The target is bacterial peptide methionine sulfoxide reductase MsrB, an enzyme that repairs oxidized methionine.

Target sequence: MDEVRRDPLDTRARPERAEADDRAAAELPRDEAGWRERLNPEQYRVLREEGTERAFTGAYWNEKRPGLYRCAGCGTPVFRAEAKYDSGTGWPSFYAPAAGDVVESRQDRRFFMRRTEVHCARCGGHLGHVFPDGPEPTGLRYCINSVALVFEPETE

The site spans loops and strands bearing aromatic and charged side chains. A 93-residue helical minibinder lies against it.

Starting binder sequence: GEEEERYRRIEARINEIIKILNETLKDFDKKHGPKGMSVDELFQALDEAETEEEFFEIFKKNLDSRYEAMKEEGDEESAKKMAEIKAEFEALR

Here is the predicted structure of the unmutated complex.
Amino acid sequence: MDEVRRDPLDTRARPERAEADDRAAAELPRDEAGWRERLNPEQYRVLREEGTERAFTGAYWNEKRPGLYRCAGCGTPVFRAEAKYDSGTGWPSFYAPAAGDVVESRQDRRFFMRRTEVHCARCGGHLGHVFPDGPEPTGLRYCINSVALVFEPETE
Amino acid sequence: GEEEERYRRIEARINEIIKILNETLKDFDKKHGPKGMSVDELFQALDEAETEEEFFEIFKKNLDSRYEAMKEEGDEESAKKMAEIKAEFEALR
């Protein structure tokens, strides 16, 4: 028996997950105009223009529920709640990506400042930065924009 | 050339200053609670700079504000470290 959204045992019925699943199945936009149609302005600014949301203003800096964090641009699972921790920074922080090949990195230089930028391997969407001051088991802190993510909570 | 070498030297010093600043702020904030921008918040502010002059101005403003907070808390050890960071930063111009 399949119950829609009302059944706590049915993990498929949540709107956030359904929307993220739809994006995971869809072809990527072919140009920036397509991205502007898919993404709201703040998502576009972050994912496509490498902006950063203000600390403590995003949806997920204090999100504690189990679940999956998908790229807001393409729906690829990029982080899991199991790797999320409270860094105190005001941004969602993870010690590892969801899998070894879903997040890529590059050296980022802004005037005289050097950081390691991280982005979705599928769509290239900017996610945030990674730092070597994180906790065990990796020692890494993936400091990620909430706006670049869509959280898919688990019900079980 | 010579300008590229100068740029790389400034870049290296800035990144070392950021490392020392991060350590100094973490120590201070652990004792007294947060009293200004974290280094991560400073990074965000620096990302919004449109010119090198804005970069230096934002950075200097953060250092000055943090120094004053350390003086106000009476943490002379932290304030001395911050004064050294400020002096090193000013010497880059």

The binder's first and third helices gather around target Phe111 and Phe112, while its second reaches target Trp91, Arg115 and Arg141. All structures and outcomes here are computed estimates, not measurements. Each candidate edits the binder, starting from the best design so far, and its edits are carried forward only where stated.

Problem: Would you expect Tyr7 to Glu with Ile14 to Lys to loosen the binder's hold?

Solution: Yes, the predicted hold loosens greatly. Both original residues, in the first helix, rest against target Phe112, and Tyr7 hydrogen-bonds to the backbone of target Phe111. The candidate cannot be placed reliably, plausibly because charges make poor partners for this aromatic patch.

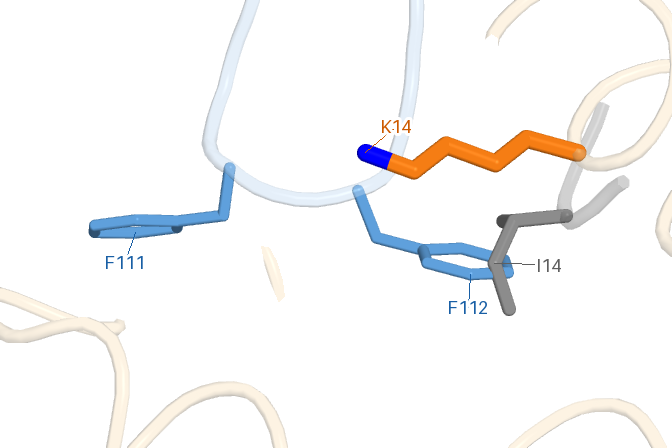
Ile14 to Lys near target Phe111 and Phe112, with the old side chain gray, the new orange and the target blue. Each close-up shows one of several predicted models, with close polar atoms joined by dashes; only those that persist from model to model count as bonds in the text.

Problem: Tell me whether Glu11 to Gln with Glu52 to Arg leaves binding better or worse.

Solution: Worse, as modelled. Neutral Gln11 gives up the salt bridge to target Arg109, while Arg52 in the third helix still touches target Phe111 and Phe112. Binder Lys26 also loses its bridge to target Asp133. Lost charge pairing may be responsible, though neither edit is isolated.

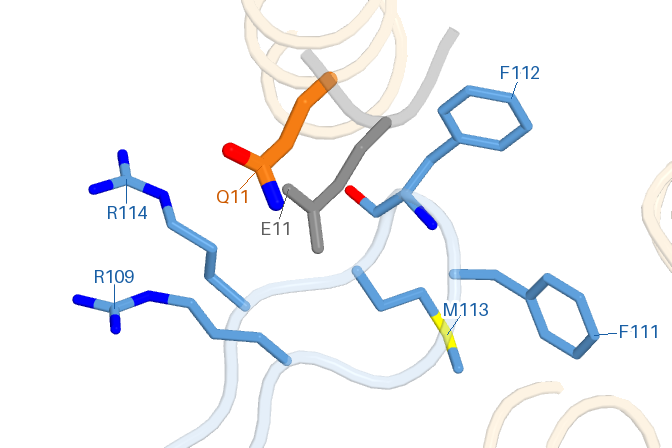
Glu11 to Gln near target Arg109, Phe112 and Arg114.

Problem: Given Asn15 to Gln and Phe43 to Tyr, would the binder hold more firmly?

Solution: Yes, the prediction is firmer, and both edits are kept. Gln15 only grazes target Arg114, where asparagine makes hydrogen bonds to the target backbone. Tyr43, in the second helix, preserves the ring's contacts with target Met113, Arg115 and Phe131. These contacts do not explain the gain.

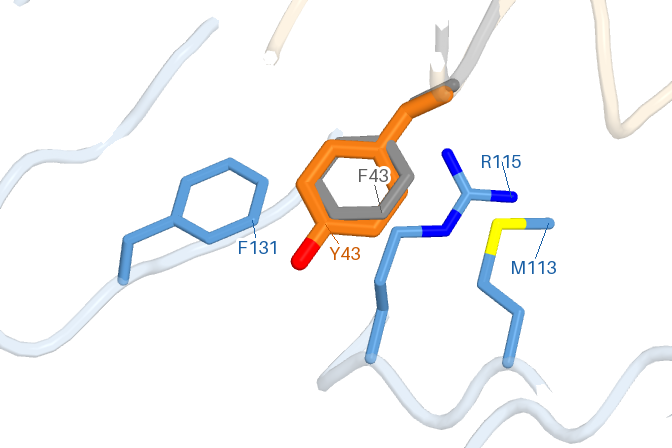
Phe43 to Tyr near target Met113, Arg115 and Phe131.

Problem: I need a binder at least as good as the best design so far. Does Gln44 to Phe clear that bar?

Solution: Yes, it is predicted to surpass it, and is kept. This second-helix position trades hydrogen bonds to the backbone of target Thr52 and Glu53 for packing against target Thr52, Arg54 and Trp91. The ring probably suits their nonpolar surfaces. Binder Lys26 also regains its salt bridge.

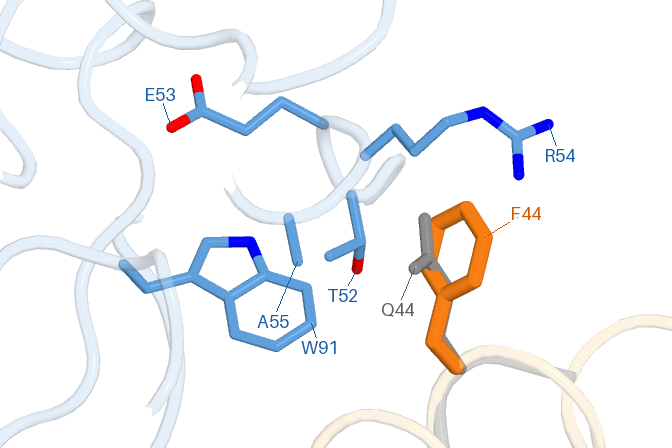
Gln44 to Phe near target Thr52, Arg54 and Trp91.

Problem: Could you advise whether Tyr7 to Asp with Asp47 to Arg weakens or strengthens the grip?

Solution: It sharply weakens the predicted grip, leaving no dependable binding arrangement. One edit removes a ring from target Phe111 and Phe112. The other turns the acidic partner of target Arg115 into a like charge. Either could be damaging.

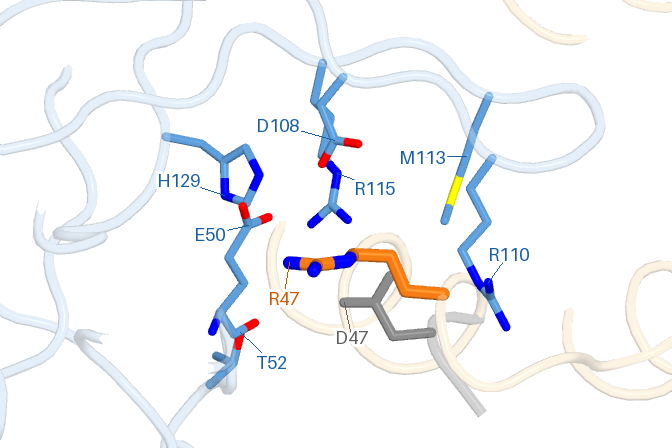
Asp47 to Arg, overlaid on the earlier pose, near target Arg110 and Arg115.

Problem: Would you expect Asp47 to His with Ala49 to Ser to loosen the hold?

Solution: Yes, the computed hold is far looser. Both positions keep their backbone hydrogen bonds to target Arg110, and loop residue Ser49 still meets target Phe111. However, the mostly neutral histidine loses the salt bridge to target Arg115, a likely contributor.

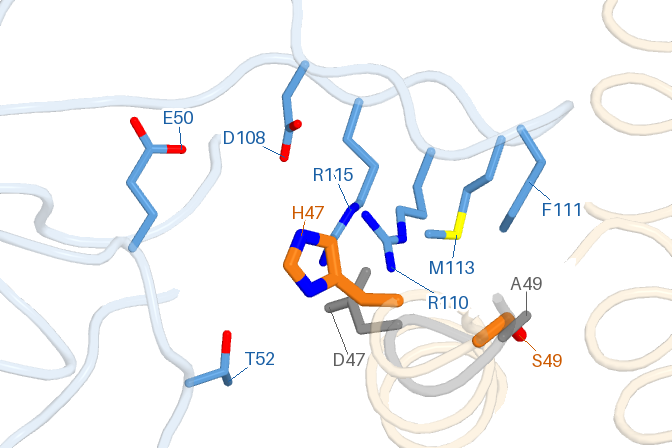
Asp47 to His and Ala49 to Ser near target Arg110, Phe111 and Arg115.

Problem: Tell me whether Tyr43 to Glu with Phe56 to Tyr makes binding better or worse.

Solution: Far worse in the prediction, with no trustworthy placement. Glutamate removes the ring lying against target Met113, Arg115 and Phe131, while tyrosine adds a hydroxyl where the third helix meets target Phe112. Added polarity may disrupt either contact.

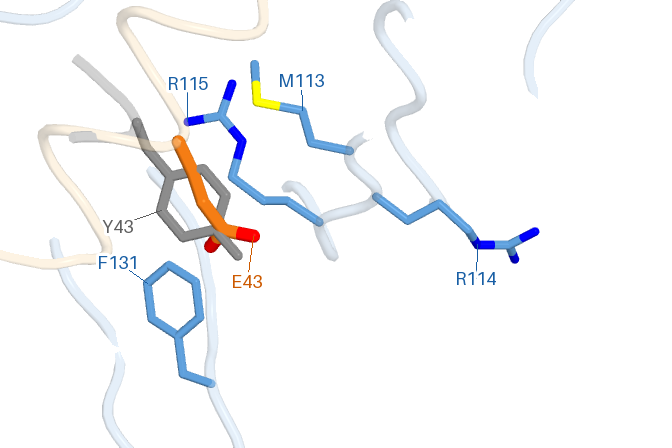
Tyr43 to Glu, overlaid on the earlier pose, near target Met113, Arg115 and Phe131.

Problem: With Glu11 to Tyr and Tyr43 to Arg, would the binder hold more firmly?

Solution: No, it is expected to hold far less firmly, and its position is uncertain. Target Arg109 loses its acidic partner, and a positive charge replaces the ring beside target Arg115. Both changes seem ill suited to an arginine-rich surface.

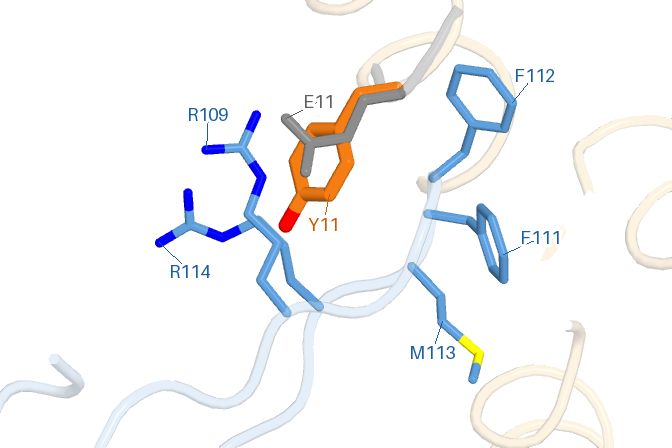
Glu11 to Tyr, overlaid on the earlier pose, near target Arg109, Phe112 and Arg114.

Problem: I need to match the best design so far. Does Asp40 to Glu with Phe44 to Ala manage that?

Solution: No, its predicted binding falls far short. The longer Glu40 retains the salt bridge to target Arg141, but Ala44 loses the ring's contacts, and binder Glu41 slips off target Trp91. The second helix may sit less snugly, though the blame cannot be divided between the edits.

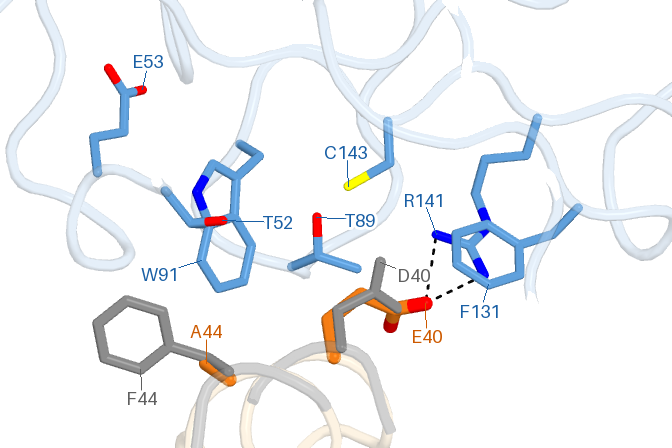
Asp40 to Glu and Phe44 to Ala near target Thr52, Trp91 and Arg141.

Problem: Could you say whether Thr51 to Ser weakens or strengthens the grip?

Solution: It weakens the modelled grip. With or without its methyl group, this loop residue only brushes target Phe111, so local contacts offer no explanation. Farther away, binder Lys26 loses a hydrogen bond to the backbone of target Asp133.

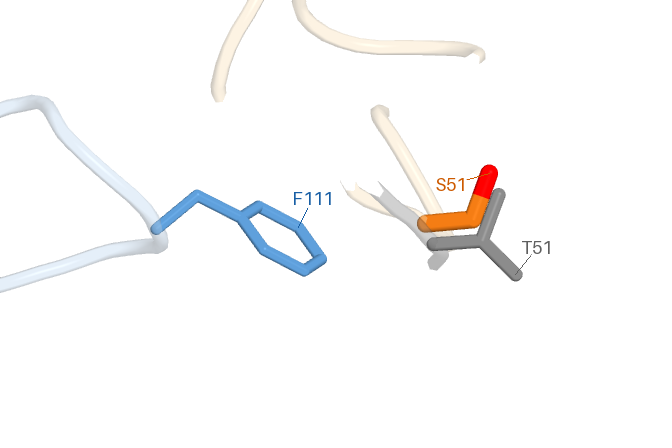
Thr51 to Ser near target Phe111.

Problem: Would you expect Asp29 to Arg with Pro34 to Val to loosen the hold?

Solution: No, the predicted hold tightens, and both edits are kept. Arg29, in the first helix, newly skims target Ser87 and Gly88, while loop residue Val34 loses proline's faint contact. Next door, binder Lys35 gains packing against target Phe56 and a salt bridge to target Asp86, and binder Gly36 forms a backbone hydrogen bond with target Gly88. The benefit may therefore come indirectly, through a resettled loop.

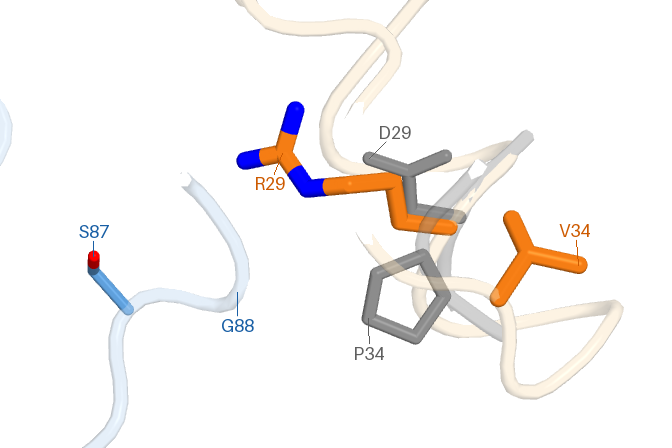
Asp29 to Arg and Pro34 to Val near target Ser87 and Gly88.

Problem: Tell me whether Ile14 to Leu with Asn22 to Glu leaves binding better or worse.

Solution: Worse, as computed. Leu14 still meets target Phe112 and adds target Met113. Further along the first helix, Glu22 replaces a hydrogen bond to target Asp133 with a nearby negative charge. Repulsion may outweigh the added packing.

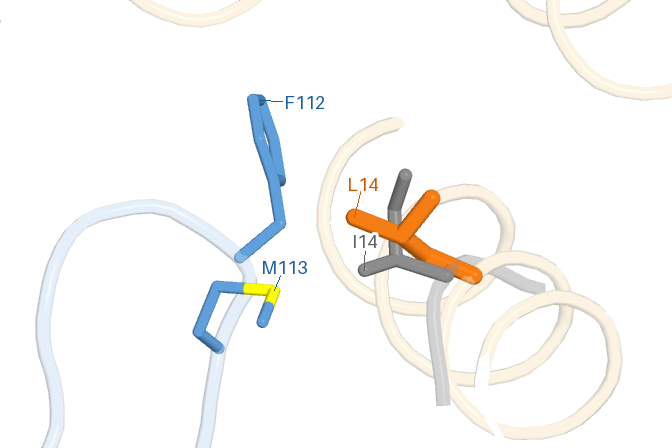
Ile14 to Leu near target Phe112 and Met113.

Problem: Given Phe44 to Ala and Glu50 to Gly, would the binder hold more firmly?

Solution: No, it is predicted to hold about as before. Ala44 touches target Trp91 but loses target Thr52 and Arg54, while loop position 50 stays at the fringe of target Phe111. The ring thus seems dispensable here, a warning against blaming alanine alone for the earlier loss alongside Asp40 to Glu.

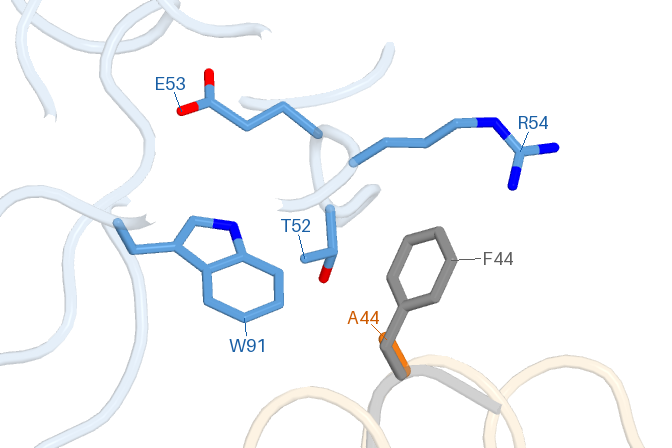
Phe44 to Ala near target Thr52, Arg54 and Trp91.

Problem: I need at least the equal of the best design so far. Does Ala49 to Val with Thr51 to Ser qualify?

Solution: Yes, it roughly matches it in predicted binding, but is not adopted. Val49 keeps the contact with target Phe111 and the hydrogen bond to target Arg110, which uses the binder's backbone and so can survive a side-chain swap. Ser51 remains peripheral, and the contacts leave unclear why it costs something alone but apparently not here.

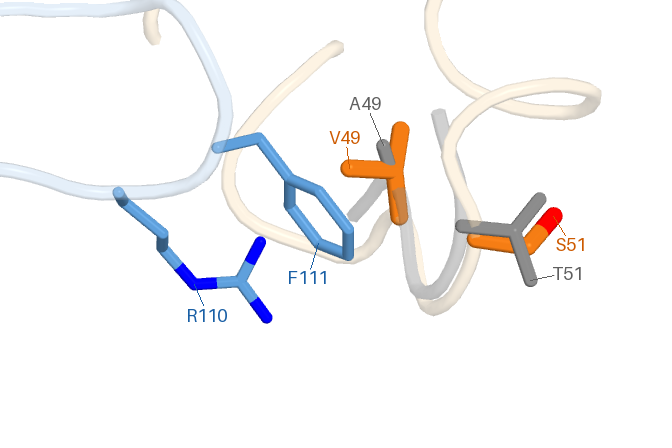
Ala49 to Val and Thr51 to Ser near target Arg110 and Phe111.

Problem: Could you advise whether Glu52 to Ile weakens or strengthens the grip?

Solution: It greatly weakens the computed grip. Glutamate lies against target Phe111 and Phe112, whereas isoleucine makes no lasting contact. Binder Tyr7 and Ala49 also lose interactions with target Phe111. Reach and shape may matter more here than hydrophobicity.

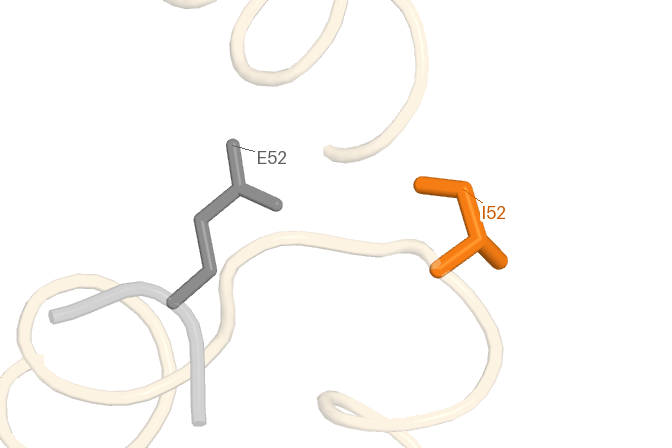
Glu52 to Ile, with the old binder overlaid on the new pose and no target residue close enough to draw.

Problem: Would you expect Tyr7 to Leu with Tyr43 to Phe to loosen the hold?

Solution: No, the modelled hold is essentially unchanged. Leu7 loses target Phe111 but still covers target Phe112, and Phe43 retains tyrosine's three partners. This suggests that nonpolar packing matters more than either hydroxyl.

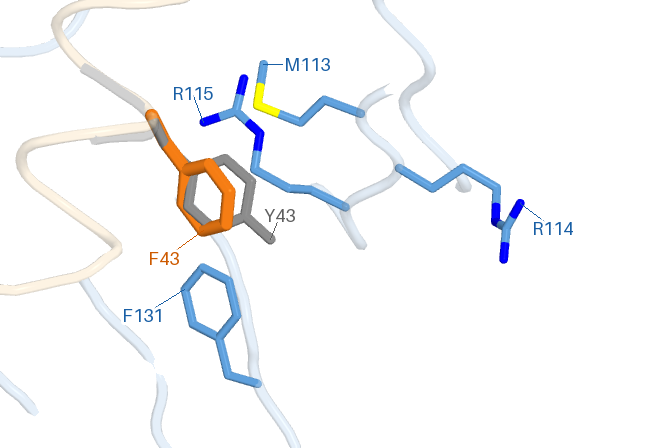
Tyr43 to Phe near target Met113, Arg115 and Phe131.

Problem: With Glu41 to Phe, would the binder hold more firmly?

Solution: No, far less firmly by prediction. Glutamate in the second helix fits against target Ala55 and Trp91, but the ring hardly reaches the tryptophan. Binder Tyr7, Asn22 and Lys26 also lose hydrogen bonds to the target, suggesting that the bulky replacement shifts the wider interface.

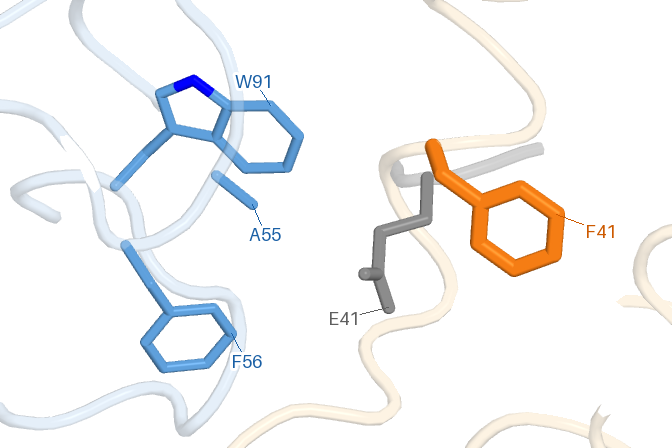
Glu41 to Phe near target Ala55, Phe56 and Trp91.

The best design overall carries Asn15 to Gln, Asp29 to Arg, Pro34 to Val, Phe43 to Tyr and Gln44 to Phe. Its interface is confidently modelled, and it is predicted to bind far better than the start.

Final binder sequence: GEEEERYRRIEARIQEIIKILNETLKDFRKKHGVKGMSVDELYFALDEAETEEEFFEIFKKNLDSRYEAMKEEGDEESAKKMAEIKAEFEALR

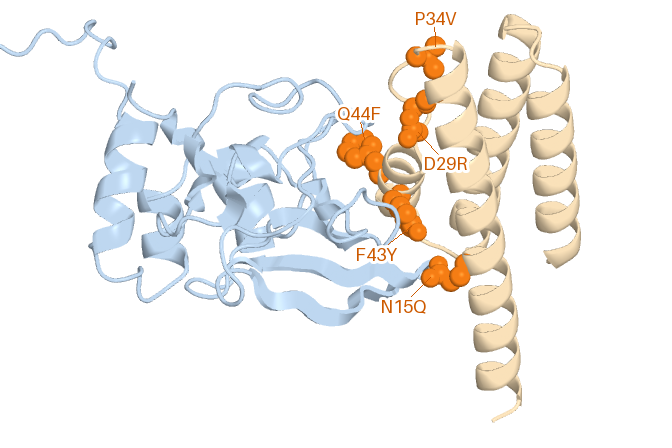
The final complex, with the target pale blue, the binder pale orange and the changed side chains as orange spheres.

The predictions favor nonpolar cover for target Phe111 and Phe112, supplied by binder Tyr7, Ile10, Ile14, Phe55 and Phe56, with leucine tolerated at position 7. They favor an aromatic ring at binder position 43 against target Met113, Arg115 and Phe131. At position 44, phenylalanine improves on glutamine, although alanine can suffice.

Around this packing, they favor acids at binder positions 11, 40 and 47, facing target Arg109, Arg141 and Arg115 respectively. They also favor a neutral hydrogen-bonding residue at position 22 and a loop that brings binder Lys35 and Gly36 to target Asp86 and Gly88. Because most edits come in pairs, many of these preferences are inferences.

The predictions discourage charges at binder positions 7, 14 and 43, like charges facing target Arg115 or Asp133, and assuming that binder Glu41 or Glu52 should become hydrophobic simply because it touches an aromatic ring.